# Mutating an antibody Fv against the TsaA-like domain of PYRAB06630

The target is the TsaA-like domain of PYRAB06630, a probable S-adenosyl-L-methionine-binding protein from Pyrococcus abyssi. Its binding site is a highly charged stretch of strands, bordered by loops and helical residues.

Target sequence: YRPIGIIHSPFKEPKDVPIQASAAKDIEGTVEVFPEFSEGLKDIEEFSHIILIYHFHRAKFKGLLVEPYMHEEKHGVFATRAPARPNPIGISVVRLVERKGNILRIRDVDILDGTPLLDIKPYVPEFDVREN

Starting antibody Fv: VH: EVQLVESGGGLVQPGRSLRLSCTASGFTLINTAISWVRQAPGKGLEWVAEIIGTKYGEHTEYAESVKGRFTISRDDSKSIVYLQMNSLRTEDTALYYCTRDPLFFEYDENGKPIYEDVWGKGTTVTVSS VL: DIQMTQSPSSVSASVGDRVTITCRASQSVHEGLNWYQQKPGKAPKLLIYAADRLQSGVPSRFSGSGSGTDFTLTISSLQPEDFASYFCQQSRRTPYTFGGGTKVEME

Here is the predicted structure of the unmutated complex.
């Protein structure tokens, strides 16, 4: 995979990144899409939320059993969203506030500053919501 | 001190051209959005054009009323944004402001966004015969 | 183009009053809405960005609310320096259109 952009946030170190989605609420950030891909943003403004697919570029893989919460029992990595996994790919749903050319302003950011962006998909409730 | 200073306004006849300058000081144009907003006498505000630039490239946008007639550009070495206004019409008569919107949030030590917009004082363009 | 309808066009109020100004977009702008204050002979000043975010240095008596098509600027207790014109602007997609403005005048 190759990056299509960079995610900007207030979280400078992995320890600063919120673990729970509620702690990321209303945190503001920016997606910088590289100009060569900016035509792909056509009509993105029609969606209230977008799915960011990104690289946990600072994660170090240490095994298939992880402890996602301090002093909690270990789990298989695929039963978690932990960054330290064989292919360190992250996924986050964020609110799209505005677009300025190839720059997207977003909210609900739970992503480390400087994170390479791999892809963007629209969040579509009819496809993406699964209840219970 | 972050400042924007507009210049180049004046009285011109319809169909003529004029170039406005927006001189920036206290910051560099890289990683900013600079816009022109105009206000006709006794009227509201109208967004005109915007230029956005990062180290990866630049992007421009125009209001439909000026598309094809106005060109926004920048000279990073002089810290100046230009608005080239061709084929001027009487309805282009206005006070023209330039304004800055930082593209990326800066954050304080608590992670709170630091956001600072900047406006110039404007330069007057009068288009009449 | 997204049309922004702002109401009222003017309001007469006294110091201490609660003032509410509304802005309606012709199509959804989600959270992409700014509020500006403009005093005579001065450039506009940003008060609220992204619908509800208070700009640095703006007093907490100002607040913004809404999303989608309907937005409100509230001044909880009007002060003498708040007599001015107020404009909304959608920032969702170009052209970034402004509302027609609301003049807040001393009663």
């Amino acid at each position: 995979y190759r990056p299509i952009g960079i995610i900007h946030s207030p979280f400078k170190e992995p320890k600063d990144v919120p673990i729970q989605a509620s702690a990321a609420k209303d945190i503001e950030g920016t997606v910088e899409v590289f100009p060569e891909f900016s035509e792909g943003l056509k009509d993105i403004e029609e969606f209230s939320h977008i799915i960011l697919i990104y690289h946990f570029h600072r994660a170090k893989f240490k095994g298939l059993l992880v402890e996602p919460y301090m002093h909690e029992e270990k789990h298989g990595v695929f039963a978690t969203r932990a960054p330290a996994r064989p292919n360190p790919i992250g996924i986050s749903v964020v609110r799209l506030v505005e677009r300025k050319g190839n720059i997207l302003r977003i909210r609900d950011v739970d992503i480390l500053d400087g994170t390479p962006l791999l892809d963007i998909k629209p969040y579509v409730p009819e496809f993406d919501v699964r209840e219970n | 001190e972050v400042q924007l200073v507009e210049s180049g306004g004046g009285l011109v006849q319809p169909g003529r051209s004029l170039r406005l300058s927006c001189t920036a000081s206290g910051f560099t144009l890289i990683n900013t959005a600079i816009s022109w907003v105009r206000q006709a006498p006794g009227k509201g505000l109208e967004w005109v054009a915007e230029i956005i630039g990062t180290k990866y490239g630049e992007h421009t946008e125009y209001a439909e009323s000026v598309k094809g007639r106005f060109t926004i550009s920048r000279d990073d070495s002089k810290s100046i944004v230009y608005l080239q206004m061709n084929s001027l019409r009487t309805e282009d008569t206005a006070l023209y402001y330039c304004t800055r919107d930082p593209l990326f949030f800066e954050y304080d030590e608590n992670g709170k966004p630091i956001y600072e917009d900047v406006w110039g004082k404007g330069t007057t363009v009068t288009v009449s015969s | 183009d997204i049309q922004m309808t702002q109401s009222p066009s003017s309001v007469s109020a006294s110091v201490g009053d609660r003032v509410t100004i509304t802005c309606r977009a012709s199509q959804s702008v989600h959270e992409g809405l700014n509020w500006y204050q403009q005093k005579p002979g001065k450039a506009p000043k940003l008060l609220i960005y992204a619908a509800d975010r208070l700009q640095s240095g703006v007093p907490s008596r100002f607040s913004g609310s809404g999303s989608g098509t309907d937005f409100t600027l509230t001044i909880s207790s009007l002060q003498p320096e708040d007599f001015a014109s107020y404009f909304c602007q959608q920032s969702r997609r170009t052209p970034y259109t402004f509302g027609g403005g609301t003049k807040v005048e001393m009663e």

Every structure and outcome here is computed, and none comes from a binding measurement. Numbering is sequential along each chain. Antibody residues are labelled heavy or light, and all others belong to the target.

## Heavy p.Ala33Trp, p.Thr54Tyr and p.Leu103Trp

The parent, meaning the best design so far, is initially the starting Fv. Its heavy Ala33 grazes Lys100, heavy Thr54 grazes Glu32 and Ile103, and heavy Leu103 rests against Lys100 and Ile103.

This variant is predicted to bind worse and is discarded. Both tryptophans reach Lys100 and Ile103, with heavy Trp103 spreading to neighbouring residues, while the tyrosine finds no lasting partner. Heavy Ile52 loses Lys100, so the added bulk may crowd existing contacts.

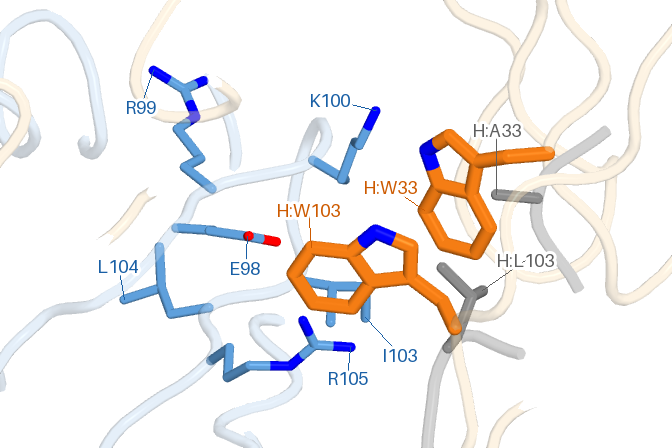
Heavy p.Leu103Trp and p.Ala33Trp near Lys100, Ile103 and Arg105, with old side chains gray, new ones orange and target residues blue. Here and below, any dashes link polar atoms that lie close in one sampled model; the discussion ignores those that don't recur across predictions.

## Heavy p.His59Asn and p.Tyr107Gln, light p.Arg53Leu

Heavy His59 touches Gly101. Heavy Tyr107 covers Ser9 and Pro10 and hydrogen-bonds to the Glu28 backbone, while light Arg53 forms salt bridges with Asp26 and Glu28.

A predicted loss leaves the parent in place. The asparagine only brushes Gly101, the glutamine hydrogen-bonds to Lys12 and the Ser9 backbone, and the leucine lies against Glu28 and Arg107. The new bonds probably cannot repay the lost packing and charge pairing.

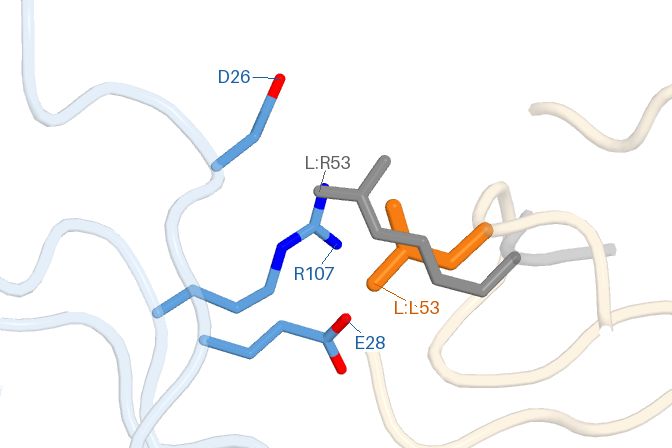
Light p.Arg53Leu beside Asp26, Glu28 and Arg107.

## Heavy p.Phe104Tyr and p.Tyr107Leu, light p.Glu31Ile

Heavy Phe104 sits against His8, Thr30, Glu32 and Ile103, and heavy Tyr107 against Ser9 and Pro10. Light Glu31 pairs with Arg95 and Arg107.

The predicted loss is large, and the parent stays. The variant cannot be placed reliably on the target, so no contacts identify the cause.

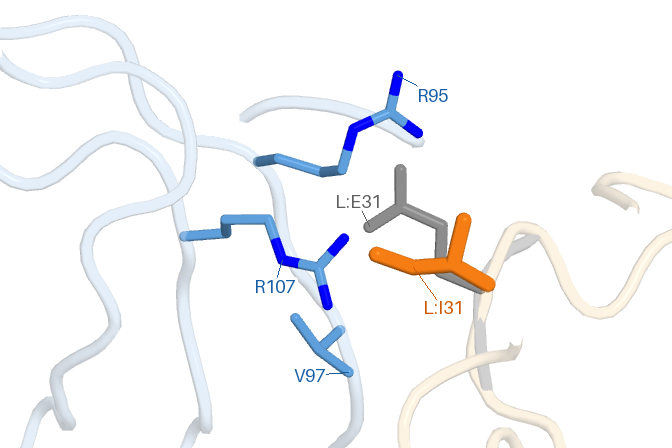
Light p.Glu31Ile with Arg95, Val97 and Arg107.

## Heavy p.Leu103Gln and p.Phe105Gln, light p.Tyr49His

Heavy Leu103 contacts Lys100 and Ile103, heavy Phe105 lies over Glu28 and Gly29, and light Tyr49 hydrogen-bonds to Glu28 from the framework.

Predicted to bind far worse, the variant is dropped. The antibody shifts: heavy Gln103 has no stable contact and heavy Gln105 moves to Thr30 and Ile103, although the histidine keeps the Glu28 bond. Losing two hydrophobic side chains likely unseats CDR-H3.

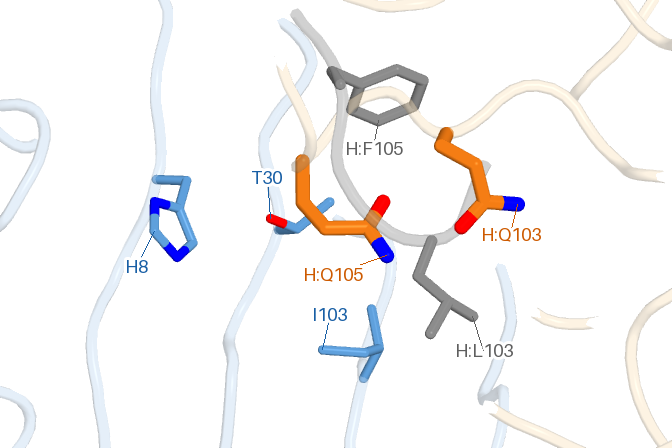
Heavy p.Phe105Gln and p.Leu103Gln near His8, Thr30 and Ile103, with the parent overlaid on the new pose.

## Heavy p.Glu106Ser and p.Pro113Ala, light p.His30Phe

Heavy Glu106 has no regular target partner, heavy Pro113 touches Glu28, and light His30 in CDR-L1 touches Ser48.

Predicted binding is essentially unchanged, so the parent remains. The serine stays unengaged, the alanine keeps Glu28, and the phenylalanine spans Glu46, Phe47 and Ser48. Light Glu31 loses its salt bridges, perhaps cancelling the broader packing.

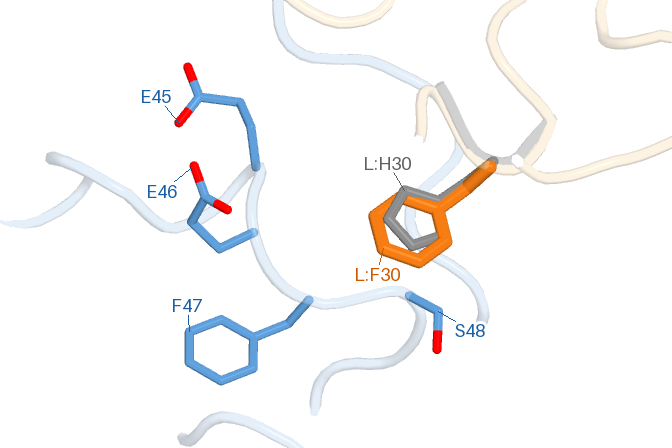
Light p.His30Phe beside Glu46, Phe47 and Ser48.

## Heavy p.Leu103Glu, light p.His30Lys and p.Arg53Thr

In the parent, heavy Leu103 meets Lys100 and Ile103, light His30 meets Ser48, and light Arg53 pairs with Asp26 and Glu28.

The variant is set aside after a large predicted loss. Its placement is uncertain, but putting a charge against hydrophobic Ile103 and removing the arginine are both plausible costs.

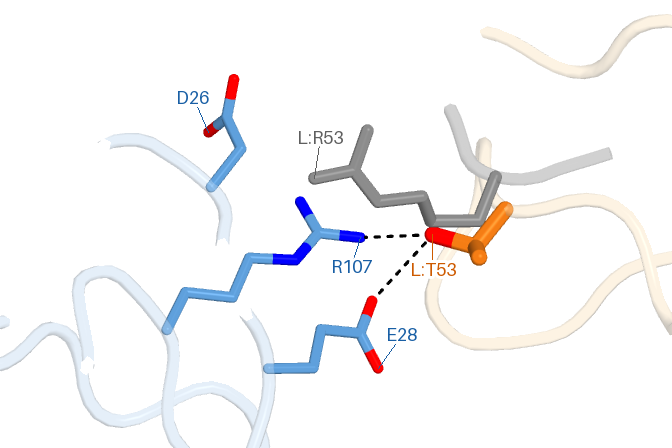
Light p.Arg53Thr with Asp26, Glu28 and Arg107.

## Heavy p.Glu109Ser and p.Pro113Ala, light p.His30Phe

Heavy Glu109 makes no lasting target contact, while heavy Pro113 rests on Glu28 and light His30 on Ser48.

A slight predicted gain carries all three mutations into a new parent. Again the serine is unengaged, the alanine holds Glu28, and the phenylalanine covers Glu46 through Ser48. This time light Glu31 keeps its Arg95 salt bridge, which may help, but the contacts do not explain why it matters which glutamate becomes serine.

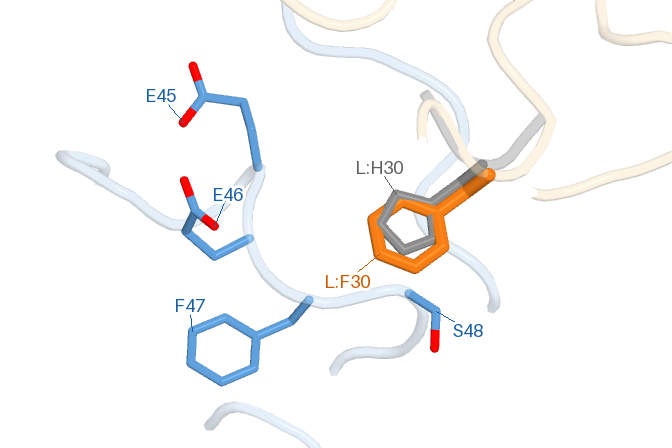
Light p.His30Phe alongside Glu45 through Ser48.

## Light p.Asp52Glu

Light Asp52 in CDR-L2 forms a salt bridge with Arg107.

The mutation is predicted to be about neutral and is not kept. Glutamate makes the same bridge, suggesting that either length of acidic side chain can reach the flexible arginine.

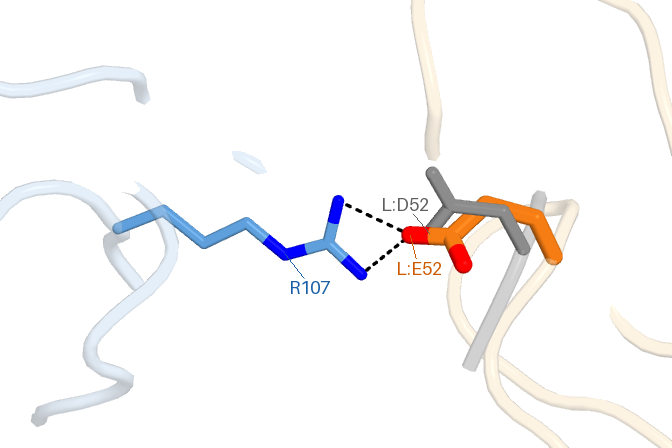
Light p.Asp52Glu beside Arg107.

## Heavy p.Ala33Leu

In the current parent, heavy Ala33 in CDR-H1 has no consistent target contact.

The variant is predicted to bind better and becomes the parent. Leucine reaches Lys100, whose contacts with heavy Glu50 and heavy Ile52 disappear. This lone mutation probably works by covering the hydrocarbon stem of the lysine. The earlier tryptophan also reaches Lys100, but may be too bulky or undermined by its companion mutations.

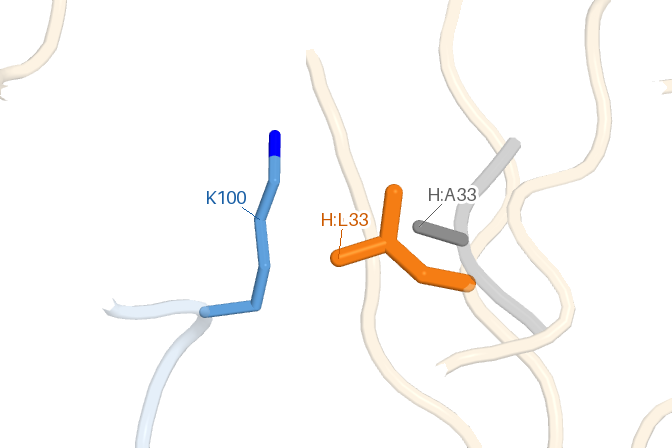
Heavy p.Ala33Leu next to Lys100.

## Heavy p.Tyr56Leu and p.Asp117Glu, light p.Gly32Ser

Heavy Tyr56 in CDR-H2 leans on Glu32 and Ile103, heavy Asp117 lacks a steady target partner, and light Gly32 skims Val97.

All three mutations are kept, with a slight predicted gain. The leucine only grazes Pro35 and the glutamate remains unengaged, but the serine hydrogen-bonds to the Val97 backbone, and heavy Ile52 regains Lys100. These additions may just outweigh the lost ring contacts and some lost CDR-L3 hydrogen bonds.

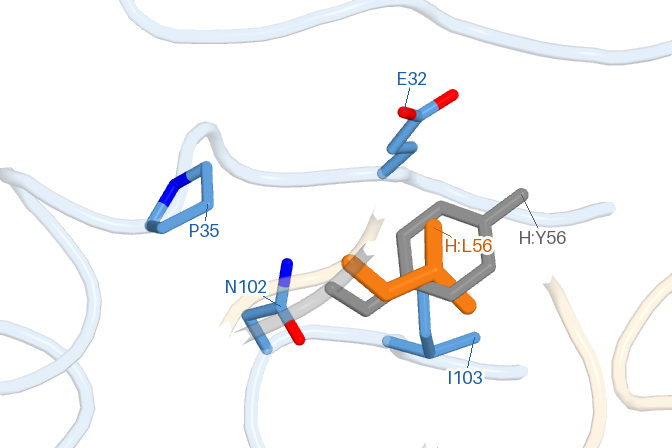
Heavy p.Tyr56Leu near Glu32, Pro35 and Ile103.

## Heavy p.Phe105Trp, light p.Ser32Arg and p.Ala50Arg

Heavy Phe105 covers Glu28, Gly29 and Arg105. Light Ser32 bonds to the Val97 backbone, and the backbone of light Ala50 bonds to Arg107.

This combination is predicted to bind far worse, and the parent stands. The tryptophan and light Arg32 both add hydrogen bonds, and light Arg50 pairs with Glu28. However, light Arg50 also approaches Arg105 and Arg107, so repulsion and crowding may overwhelm the extra contacts.

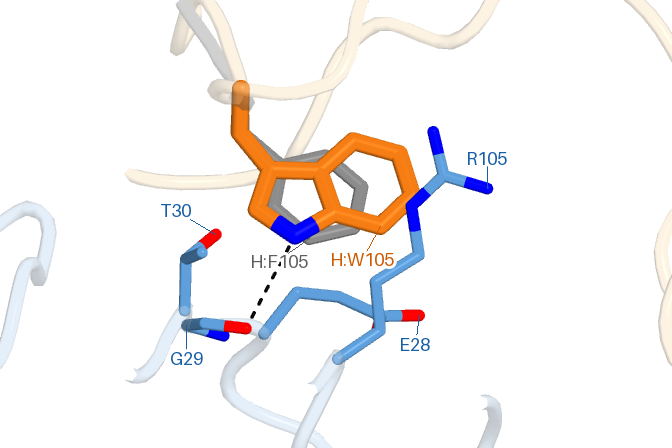
Heavy p.Phe105Trp with Glu28, Gly29, Thr30 and Arg105.

## Heavy p.Phe104Lys and p.Tyr107Trp, light p.Phe30Tyr

Heavy Phe104 contacts His8, Thr30, Glu32 and Ile103, heavy Tyr107 covers Ser9 and Pro10, and light Phe30 spans Glu46 through Ser48.

The result is a predicted loss, and nothing carries forward. The lysine gains a Glu32 salt bridge but gives up Thr30 and Ile103. The tryptophan adds His8, while the tyrosine bonds to the Glu46 backbone and leaves Phe47. Reduced nonpolar packing is a likely cause.

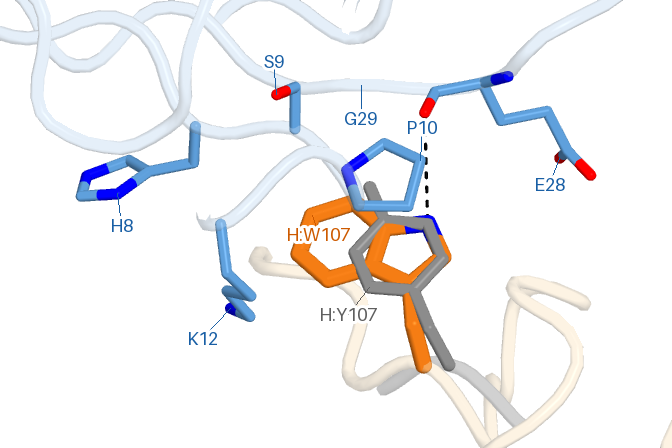
Heavy p.Tyr107Trp near His8, Ser9, Pro10 and Glu28.

## Heavy p.His59Gln, p.Phe104Tyr and p.Gly111Pro

Heavy His59 rests on Gly101, heavy Phe104 occupies the patch around Thr30 and Ile103, and heavy Gly111 brushes Pro10.

A large predicted loss keeps the parent unchanged. No dependable pose emerges. The other variant with heavy Tyr104 fares similarly, casting suspicion on the hydroxyl, although proline could also distort CDR-H3.

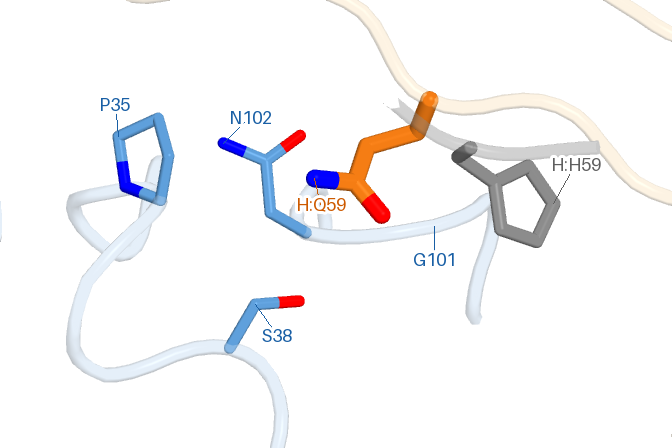
Heavy p.His59Gln near Pro35, Ser38, Gly101 and Asn102.

## Heavy p.Ile52Asp and p.Asp101Gln, light p.Glu31Gln

Heavy Ile52 touches Lys100, heavy Asp101 pairs with Arg105 while lying near Glu98, and light Glu31 bridges Arg95 and Arg107.

The variant is predicted to bind far worse and is rejected. Its pose is too uncertain to interpret, though removing two acidic partners of the target's arginines plausibly contributes.

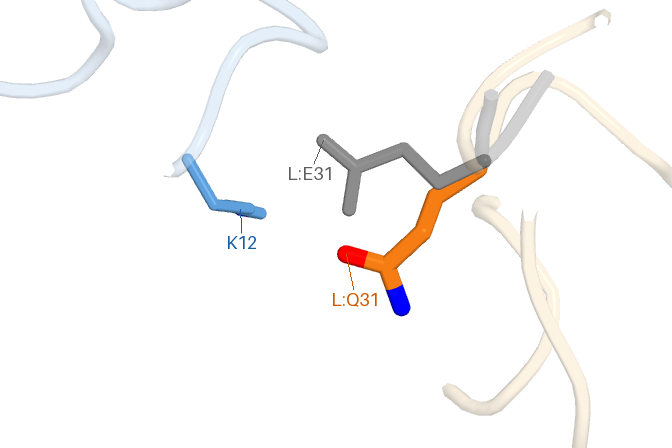
Light p.Glu31Gln with Lys12, the parent overlaid on the new pose.

## The resulting design

The best design combines heavy p.Ala33Leu, p.Tyr56Leu, p.Glu109Ser, p.Pro113Ala and p.Asp117Glu with light p.His30Phe and p.Gly32Ser. It is predicted to bind far better than the start, with a confidently modelled interface.

Final sequence: VH: EVQLVESGGGLVQPGRSLRLSCTASGFTLINTLISWVRQAPGKGLEWVAEIIGTKLGEHTEYAESVKGRFTISRDDSKSIVYLQMNSLRTEDTALYYCTRDPLFFEYDSNGKAIYEEVWGKGTTVTVSS VL: DIQMTQSPSSVSASVGDRVTITCRASQSVFESLNWYQQKPGKAPKLLIYAADRLQSGVPSRFSGSGSGTDFTLTISSLQPEDFASYFCQQSRRTPYTFGGGTKVEME

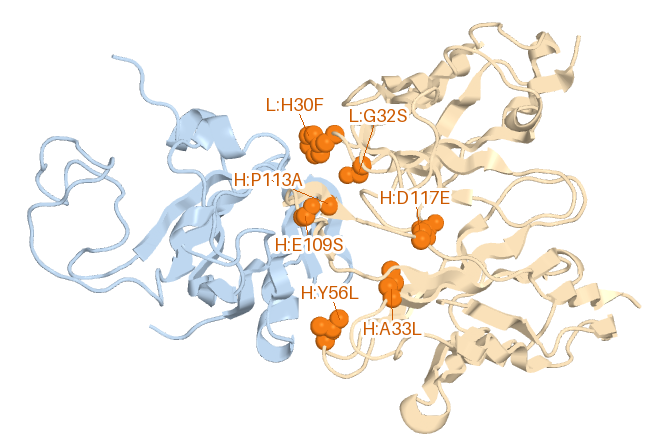
The final complex, with the target pale blue, the antibody pale orange and side chains that differ from the start as orange spheres.

## What this target wants

The predictions favor a hydrophobic CDR-H3 across the target's strands: heavy Leu103 on Lys100 and Ile103, heavy Phe104 around Thr30, and heavy Phe105 over Gly29, with heavy Tyr107 on the Ser9 and Pro10 loop. Every variant altering these loses predicted binding, though always with other mutations present. The clearest single lesson is a medium-sized aliphatic side chain, heavy Leu33, against Lys100.

Around this core, the predictions favor acids facing Arg95, Arg105 and Arg107, supplied by light Glu31, heavy Asp101 and either acid at light position 52. Light Arg53 near Glu28, an aromatic light Phe30 against Phe47 and a small polar light Ser32 at Val97 have support only from combined mutations.

The predictions argue against polar replacements in the hydrophobic core, several bulky additions at once, and new positive charge near Arg105 and Arg107, even where these create extra contacts.